Biochemist: Our target is a Polymorphobacter protein of the LprI lysozyme inhibitor family, possibly just one domain: MTRYASLFAVILLAATPLPASADAIFDRCNAATKAVTDSDLAPCGSAWVAREEVRLKLAWKRALDEVDGAGSEQGKALLDEQRAWIAFKEKACRRYDVMSAGTLGRFHDAYVCRAQIIGDRINELGSLRGDGLS

The starting design is a 93-residue minibinder: QRRRELSDEEIVEAFAEKVERAADLYQSGLITLREYERAMRSEYRQVLEDNDIDDDDDGAGDLDGDDDDDDDDDDDAISVDELLSARRSEQRQ

Folding the sequences together gives this model.
């Protein structure tokens, strides 16, 4: 019984357990930022949200194609749903903007919240193209 | 001219590349936070225009955080290419 077998087990346990976030560009931006105030970190978060907004626009275009366009009955229902979701998105995450108790990190948390909500919607719209529609 | 050549992922990657260049300028101290944010908005508008992306949900679908029709002159003042060009002009001096 050699110690090399134990080293294999240790190496497997040392594998990174979880990603730091869902977005590698965001993680690199945060790691490169030397200042620690919320306003100094806002560019990283707003950039992530902007990338998700582009993905959302593309996902929306594909979803409309999948439901036979905005003029179809399914397309009209989907558009009505999308407008309700946008109204939700605009109100969502605002709790971080008005909760001053944890002021450090508040901007960061607000942008992460926004990016995650948009990402969830992208996945929902992508499911319309998936096998699960029927 | 290139619409059918770019996949959705390629469109997002092209946008991300410009954002990463602006982020590098910001983190190097060469541009301000506001210049970075304006460049991001300008590139976002440009990518939608270049790919003929209409926004049927436009009433609330703009980027959060700033005014949607603001007087910051997004397309006049700052694109990533304009920021890079200004830095090259200073280098030539």
């Amino acid at each position: 019984m050699t110690r090399y077998a134990s080293l294999f087990a240790v190496i497997l346990l040392a594998a990174t357990p979880l990603p730091a976030s869902a977005d590698a560009i965001f993680d690199r931006c945060n790691a490169a930022t030397k200042a620690v105030t919320d306003s100094d970190l806002a560019p990283c978060g707003s950039a992530w949200v902007a990338r998700e907004e582009v993905r959302l626009k593309l996902a929306w275009k594909r979803a409309l194609d999948e439901v036979d366009g905005a003029g179809s009955e399914q397309g009209k229902a989907l558009l009505d749903e999308q407008r309700a979701w946008i109204a939700f998105k605009e109100k969502a995450c605002r709790r971080y903007d008005v909760m001053s108790a944890g002021t450090l990190g508040r901007f960061h948390d607000a942008y992460v919240c926004r990016a995650q909500i948009i990402g969830d919607r992208i996945n929902e719209l992508g499911s319309l193209r998936g096998d699960g529609l029927s | 001219q290139r619409r059918r050549e770019l996949s959705d992922e390629e469109i997002v990657e092209a946008f991300a590349e410009k954002v990463e260049r602006a982020a590098d300028l910001y983190q190097s101290g060469l541009i301000t936070l506001r210049e970075y944010e304006r460049a991001m908005r300008s590139e976002y508008r440009q990518v939608l225009e270049d790919n003929d992306i209409d926004d049927d949900d436009d009433g609330a679908g703009d980027l959060d955080g700033d005014d949607d029709d603001d007087d910051d002159d997004d397309d006049d003042a700052i694109s990533v290419d304009e920021l890079l060009s200004a830095r090259r002009s200073e280098q030539r001096q």

Where does it sit?

Structural biologist: On a largely helical site, where target P43, A47, A50, V54 and L58 offer nonpolar surface among charged residues such as R28, E53, K57 and R62. Two binder helices and an acidic loop cover it. All structures and binding effects here are computed, not measured.

Biochemist: We compare each candidate with the parent, the best design so far. Might the I11V, G59S, G61S candidate be expected to bind more poorly?

Structural biologist: No, predicted binding is similar. In the first helix, valine keeps isoleucine's contact with target L58. In the loop, S59 gains a hydrogen bond to target K57, while S61 only grazes the surface. The parent stays.

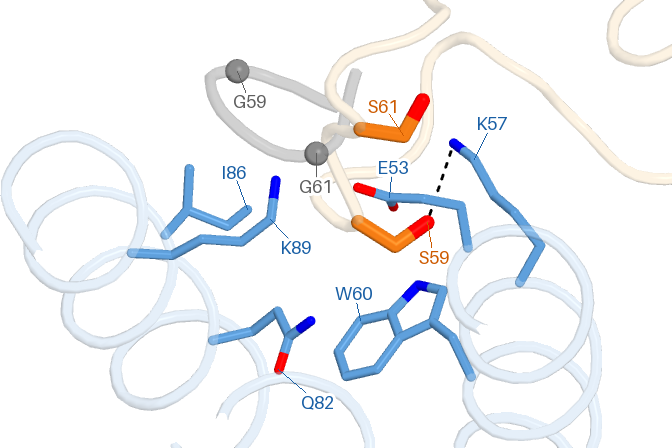
G59S and G61S near target E53, K57 and K89, with old side chains gray, new ones orange and target residues blue. Dashes in these pictures mark polar contacts in a single prediction; the text counts only contacts that most of the models share.

Biochemist: True or false: Q27A, A60G, G61S and D64A make a weaker binder.

Structural biologist: False; predicted binding barely shifts, so the parent stays. A27 gives up glutamine's hydrogen bond to the target C29 backbone, while the G60 backbone bonds to target K89, replacing alanine's contact with target I86. These changes may offset each other.

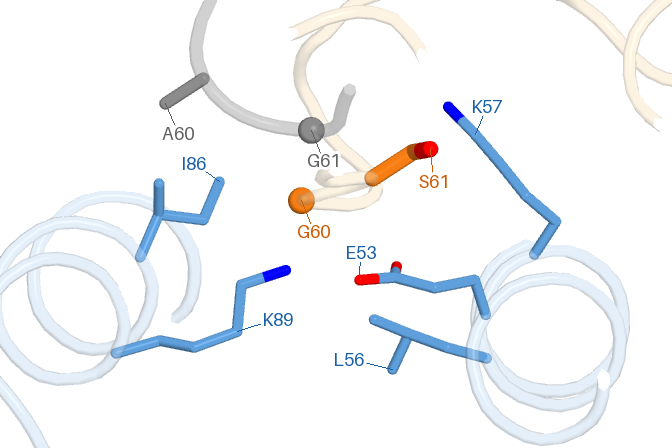
A60G and G61S beside target E53, I86 and K89.

Biochemist: Do A23I, L33F, G59S and D62S compromise binding?

Structural biologist: No, they are a predicted improvement, and this becomes the parent. I23 reaches target C29 and P43, where alanine makes no lasting contact. In the second helix, F33 covers target A42 as well as P43. S59 meets target W60, and S62 remains peripheral. Larger hydrophobic groups around target P43 plausibly bury more surface, though no mutation is isolated.

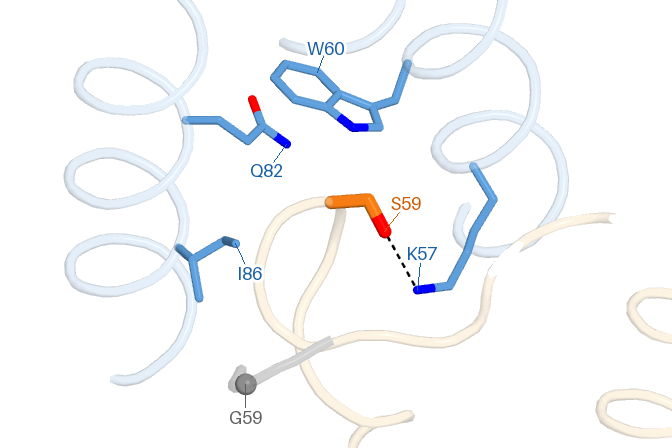
G59S near target K57, W60, Q82 and I86.

Biochemist: Tighter or looser after V12A, V19P, N51D and D57M?

Structural biologist: Far looser, by prediction, with no reliable bound arrangement to inspect. The parent's V12 and V19 rest on target R55 and A47. Alanine offers less surface, and proline probably disrupts the first helix.

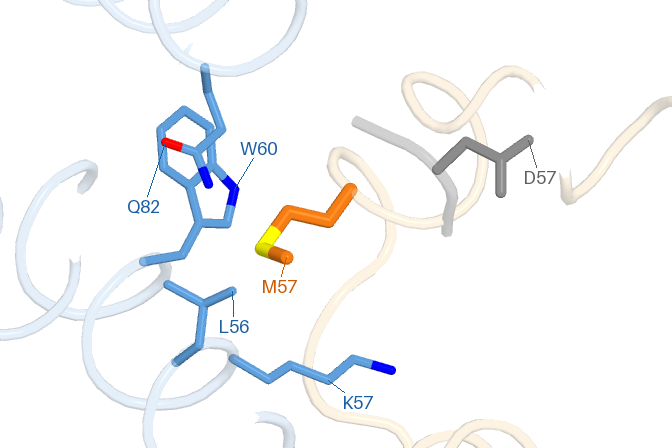
D57M with target L56, K57, W60 and Q82.

Biochemist: Should R2S, Y44F and G61S count as a gain of binding?

Structural biologist: No, they are predicted to be neutral and are not kept. F44 retains tyrosine's packing against target E53 and V54 and adds K57, suggesting the hydroxyl is dispensable. Neither serine engages the target, and binder E20 loses its salt bridge to target R28.

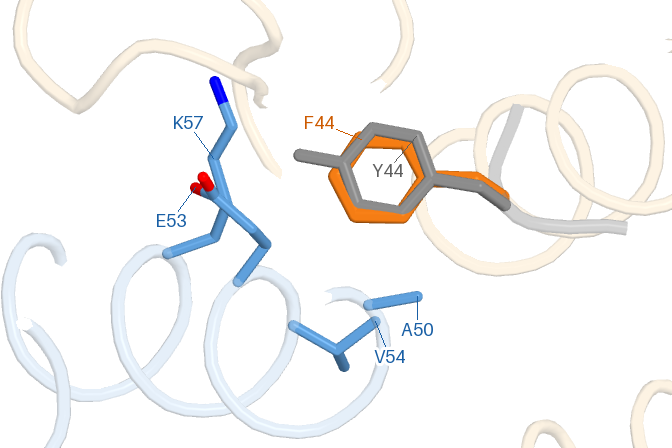
Y44F beside target E53, V54 and K57.

Biochemist: Classify E13Q, Y36A, D58T and A60S: enhancing, neutral or detrimental?

Structural biologist: Neutral in the prediction, so the parent stands. Removing the Y36 ring sacrifices packing on target P43 and hydrogen bonds to target P43 and S46. T58 trades a salt bridge with target R83 for contacts with target K57, W60 and I86, which may compensate.

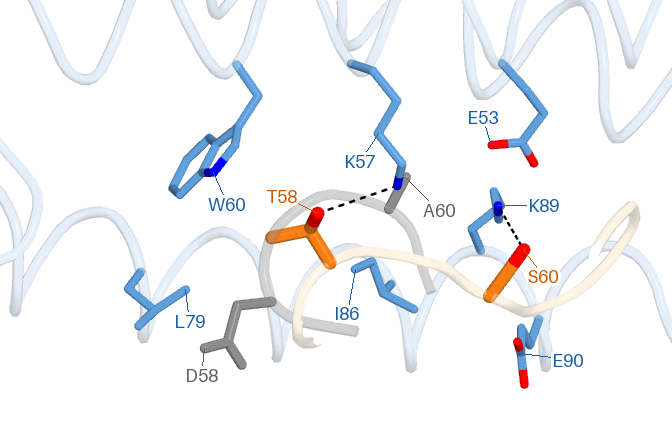
D58T and A60S near target K57, W60 and I86.

Biochemist: Might D8W, A16V and D55W bind more poorly?

Structural biologist: Yes, poorer binding is expected. The tryptophans remove salt bridges to target R62 and K57. W8 adds contact with target A59, and V16 with target I25, but extra packing apparently cannot replace those charge pairs.

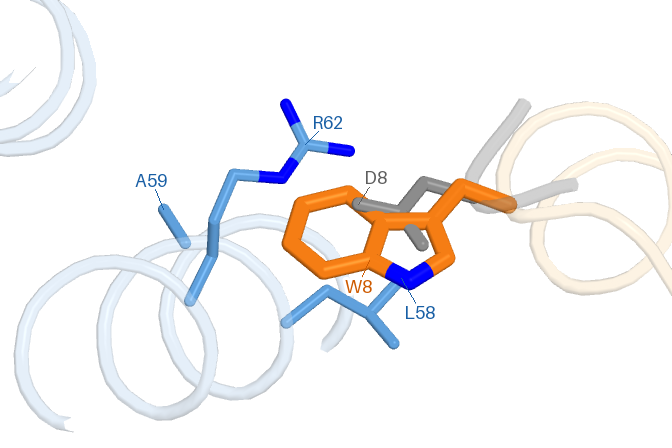
D8W beside target L58, A59 and R62.

Biochemist: True or false: Q27R, Y36H, D58G and S59Y weaken binding.

Structural biologist: False; modelled binding hardly moves, and the parent stays. The binder shifts, with Y59 hydrogen bonding to target E53 and lying against target L56, I86 and K89. R27 adds a bond to the target C29 backbone. However, H36 loses tyrosine's hydrogen bonds and G58 loses the salt bridge, perhaps cancelling the gains.

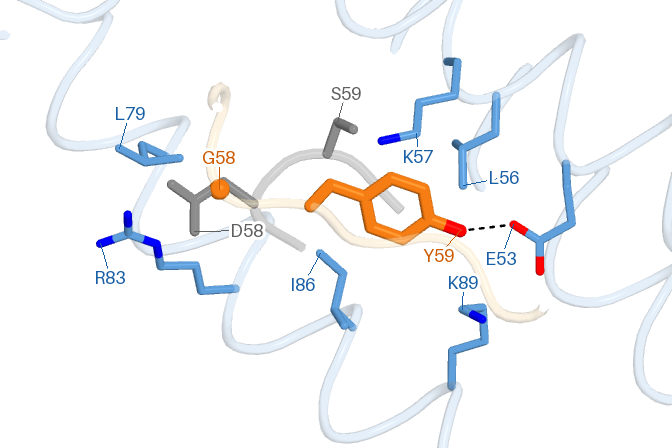
S59Y and D58G near target E53, R83, I86 and K89.

Biochemist: Do V19A, I23A, D58S and D64L compromise binding?

Structural biologist: Yes, predicted binding suffers. The alanines only brush target A47 and P43, where valine and isoleucine sit snugly. S58 also loses the pairing with target R83, but neutral candidates lose that too, so thinner helix packing is the likelier cause.

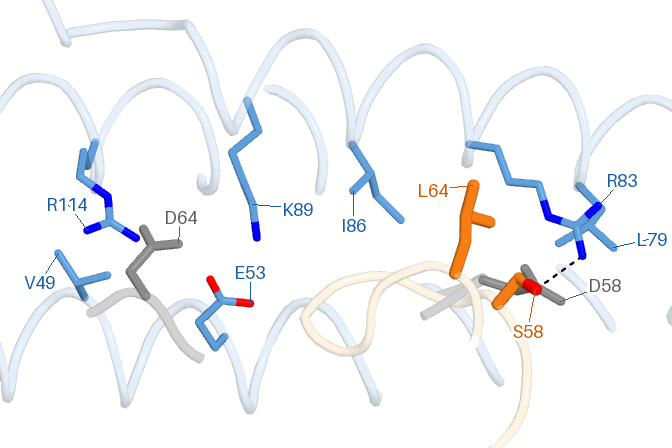
D58S and D64L with target E53, L79, R83 and I86.

Biochemist: Tighter or looser after A16L, Y36L, Y44H and A60Q?

Structural biologist: Much looser, as computed. L36 lacks tyrosine's hydrogen bonds, Q60 leaves target K57, and L16 adds contact with target I25. H44 still meets target E53 and V54, though its smaller, more polar ring may suit that spot less. The contacts don't explain so large a drop.

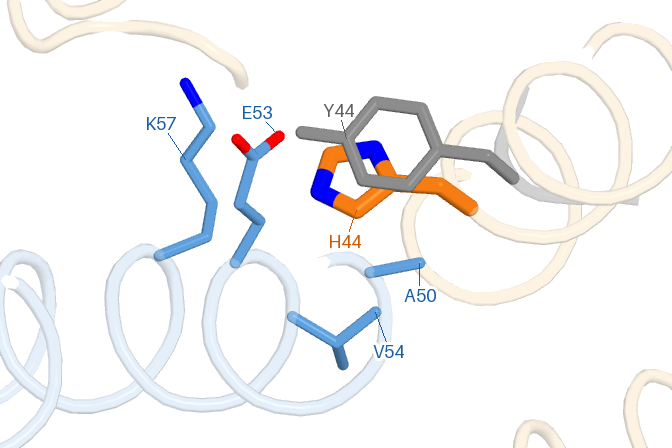
Y44H beside target A50, E53, V54 and K57.

Biochemist: Is F15H, Y36F, Y44R, D54E a gain-of-binding candidate?

Structural biologist: No, it is predicted to lose binding. H15 no longer reaches target A50, and F36 lacks tyrosine's hydrogen bonds. R44 pairs with target E53 but brings positive charge near target K57. The patch around target A50 and V54 seems to prefer hydrophobic rings.

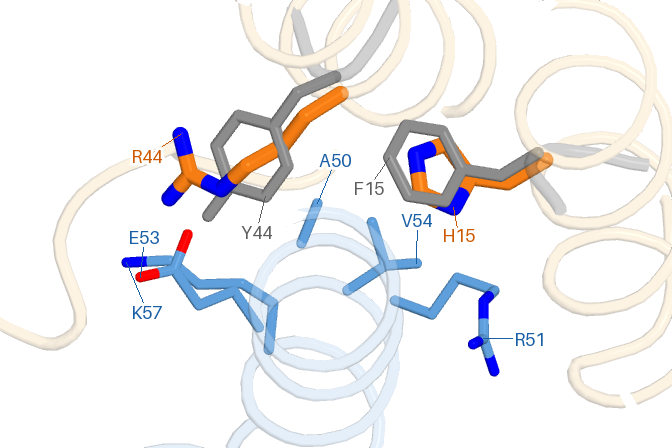
Y44R and F15H around target A50, E53, V54 and K57.

Biochemist: How would you classify D8Y, E9S, V12L and D56W?

Structural biologist: Detrimental to predicted affinity. L12 spreads over target V54, R55 and L58, and W56 reaches the surface around target W60. But Y8 forfeits the salt bridge to target R62, and the binder shifts, parting its I23 from target P43 and its M40 from target A50. Added bulk may unsettle the fit.

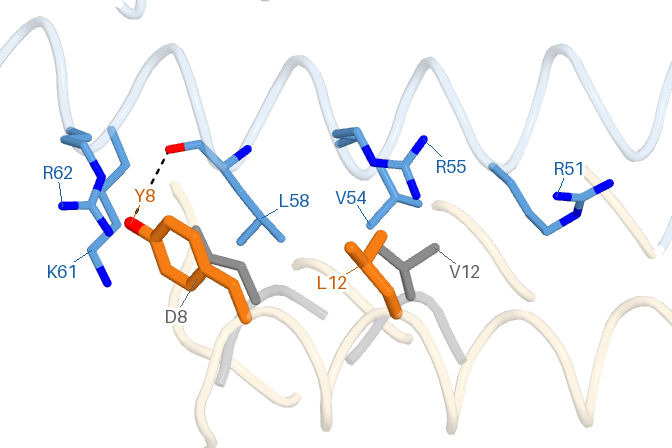
V12L and D8Y near target V54, R55, L58 and R62.

Biochemist: Might D8S, F15Q, Y36R and L48E bind more poorly?

Structural biologist: Yes, far poorer binding is expected, and no convincing complex emerges. In the parent, these positions pair with target R62 and cover target V54, P43 and K57. Losing a charge pair and so much hydrophobic surface together is probably too much.

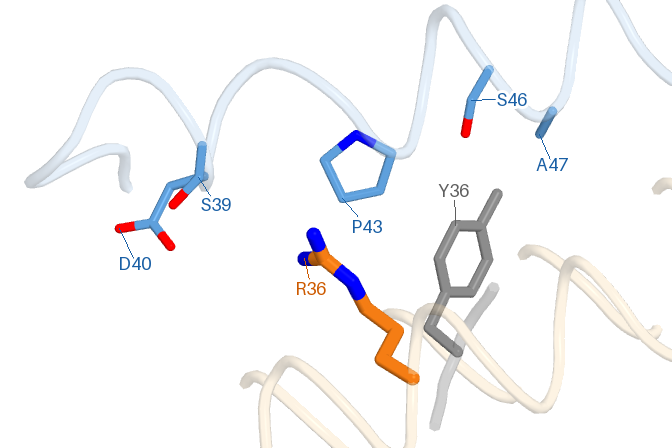
Y36R overlaid on the parent's pose, near target P43, S46 and A47.

Biochemist: True or false: M40W, L48E and D64Y make a weaker binder.

Structural biologist: True, it is predicted to be weaker. W40 still meets only target A50 despite its bulk, and Y64 finds no steady partner. E48 replaces leucine's packing on target K57 with a salt bridge, which may not repay the cost of removing water from the charges.

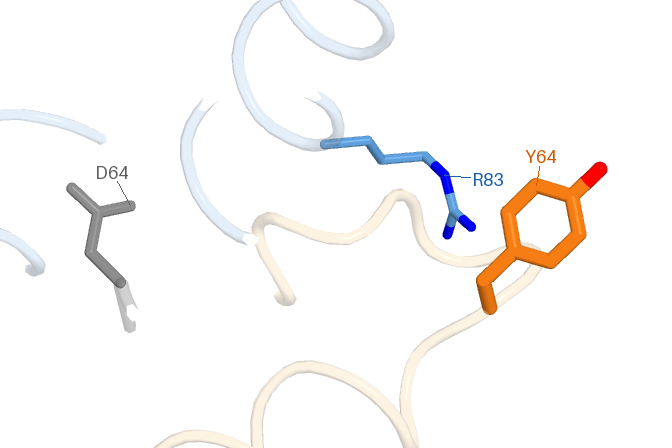
D64Y shown with target R83.

Biochemist: Do V47T, D58P and A60G compromise binding?

Structural biologist: No, predicted binding improves, and this becomes the parent. P58 exchanges the salt bridge to target R83 for packing on target W60 and L79, and may stiffen the loop. G60 gives up packing on target K57 for a backbone bond to target K89, while binder D54 and D57 gain polar contacts with target K57. T47, like valine, just skims target V54. A60G also appears in a neutral candidate, so proline is a plausible but unproven contributor.

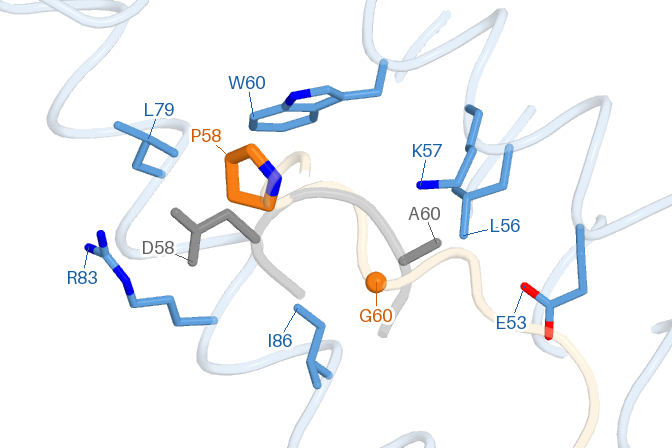
A60G and D58P near target K57, W60, L79 and R83.

Biochemist: Tighter or looser after I11V, V19H and D55E?

Structural biologist: Looser, the prediction says. V11 keeps its contact with target L58, as in the earlier neutral candidate. H19 sets a polar ring against target A47, and E55 loses the salt bridge to target K57 despite keeping its charge. Either of those two could be responsible.

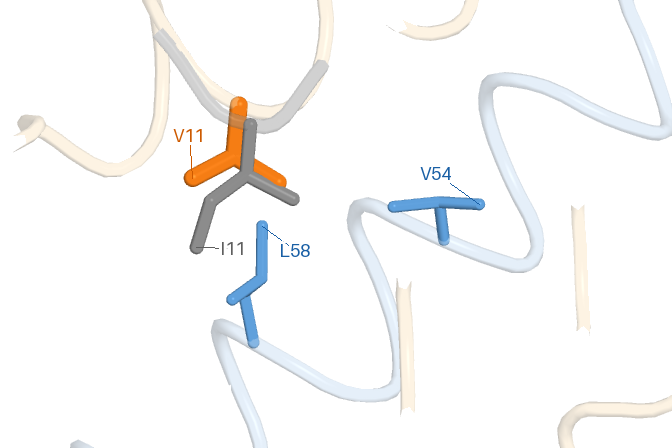
I11V beside target V54 and L58.

Biochemist: Which design comes out best?

Structural biologist: The best predicted binder carries A23I, L33F, V47T, D58P, G59S, A60G and D62S: QRRRELSDEEIVEAFAEKVERAIDLYQSGLITFREYERAMRSEYRQTLEDNDIDDDDPSGGSLDGDDDDDDDDDDDAISVDELLSARRSEQRQ

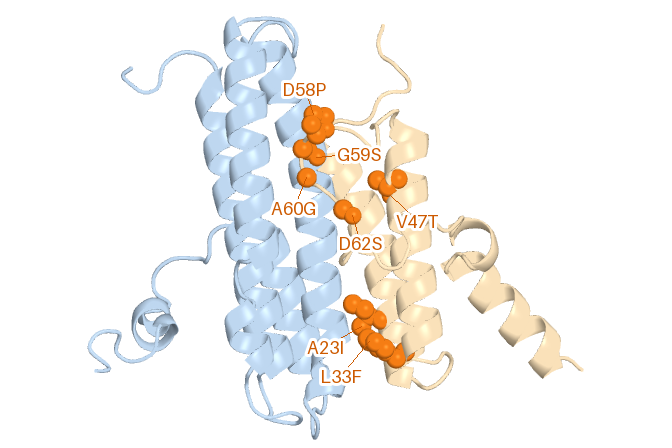
The final complex, with the target pale blue, the binder pale orange and side chains that differ from the start as orange spheres.

Biochemist: What does this target want from a binder?

Structural biologist: The mutations come in groups, so individual preferences are inferred. The predictions favor hydrophobic side chains along the binder helices: F15 over target A50 and V54, V19 against target A47, I23 and F33 around target P43, and L48 on target K57. Binder position 44 accepts tyrosine or phenylalanine, while Y36 seems replaceable despite its hydrogen bonds.

They also favor aspartates at binder positions 8 and 55, paired with target R62 and K57. In the loop, compact P58, S59 and G60 go with packing on target W60 and backbone hydrogen bonds nearby.

They disfavor proline within the first helix, smaller or more polar residues at its central packing positions, and bulky aromatics in place of those two aspartates. Extra contacts at one position often come with losses elsewhere, so judge the whole interface.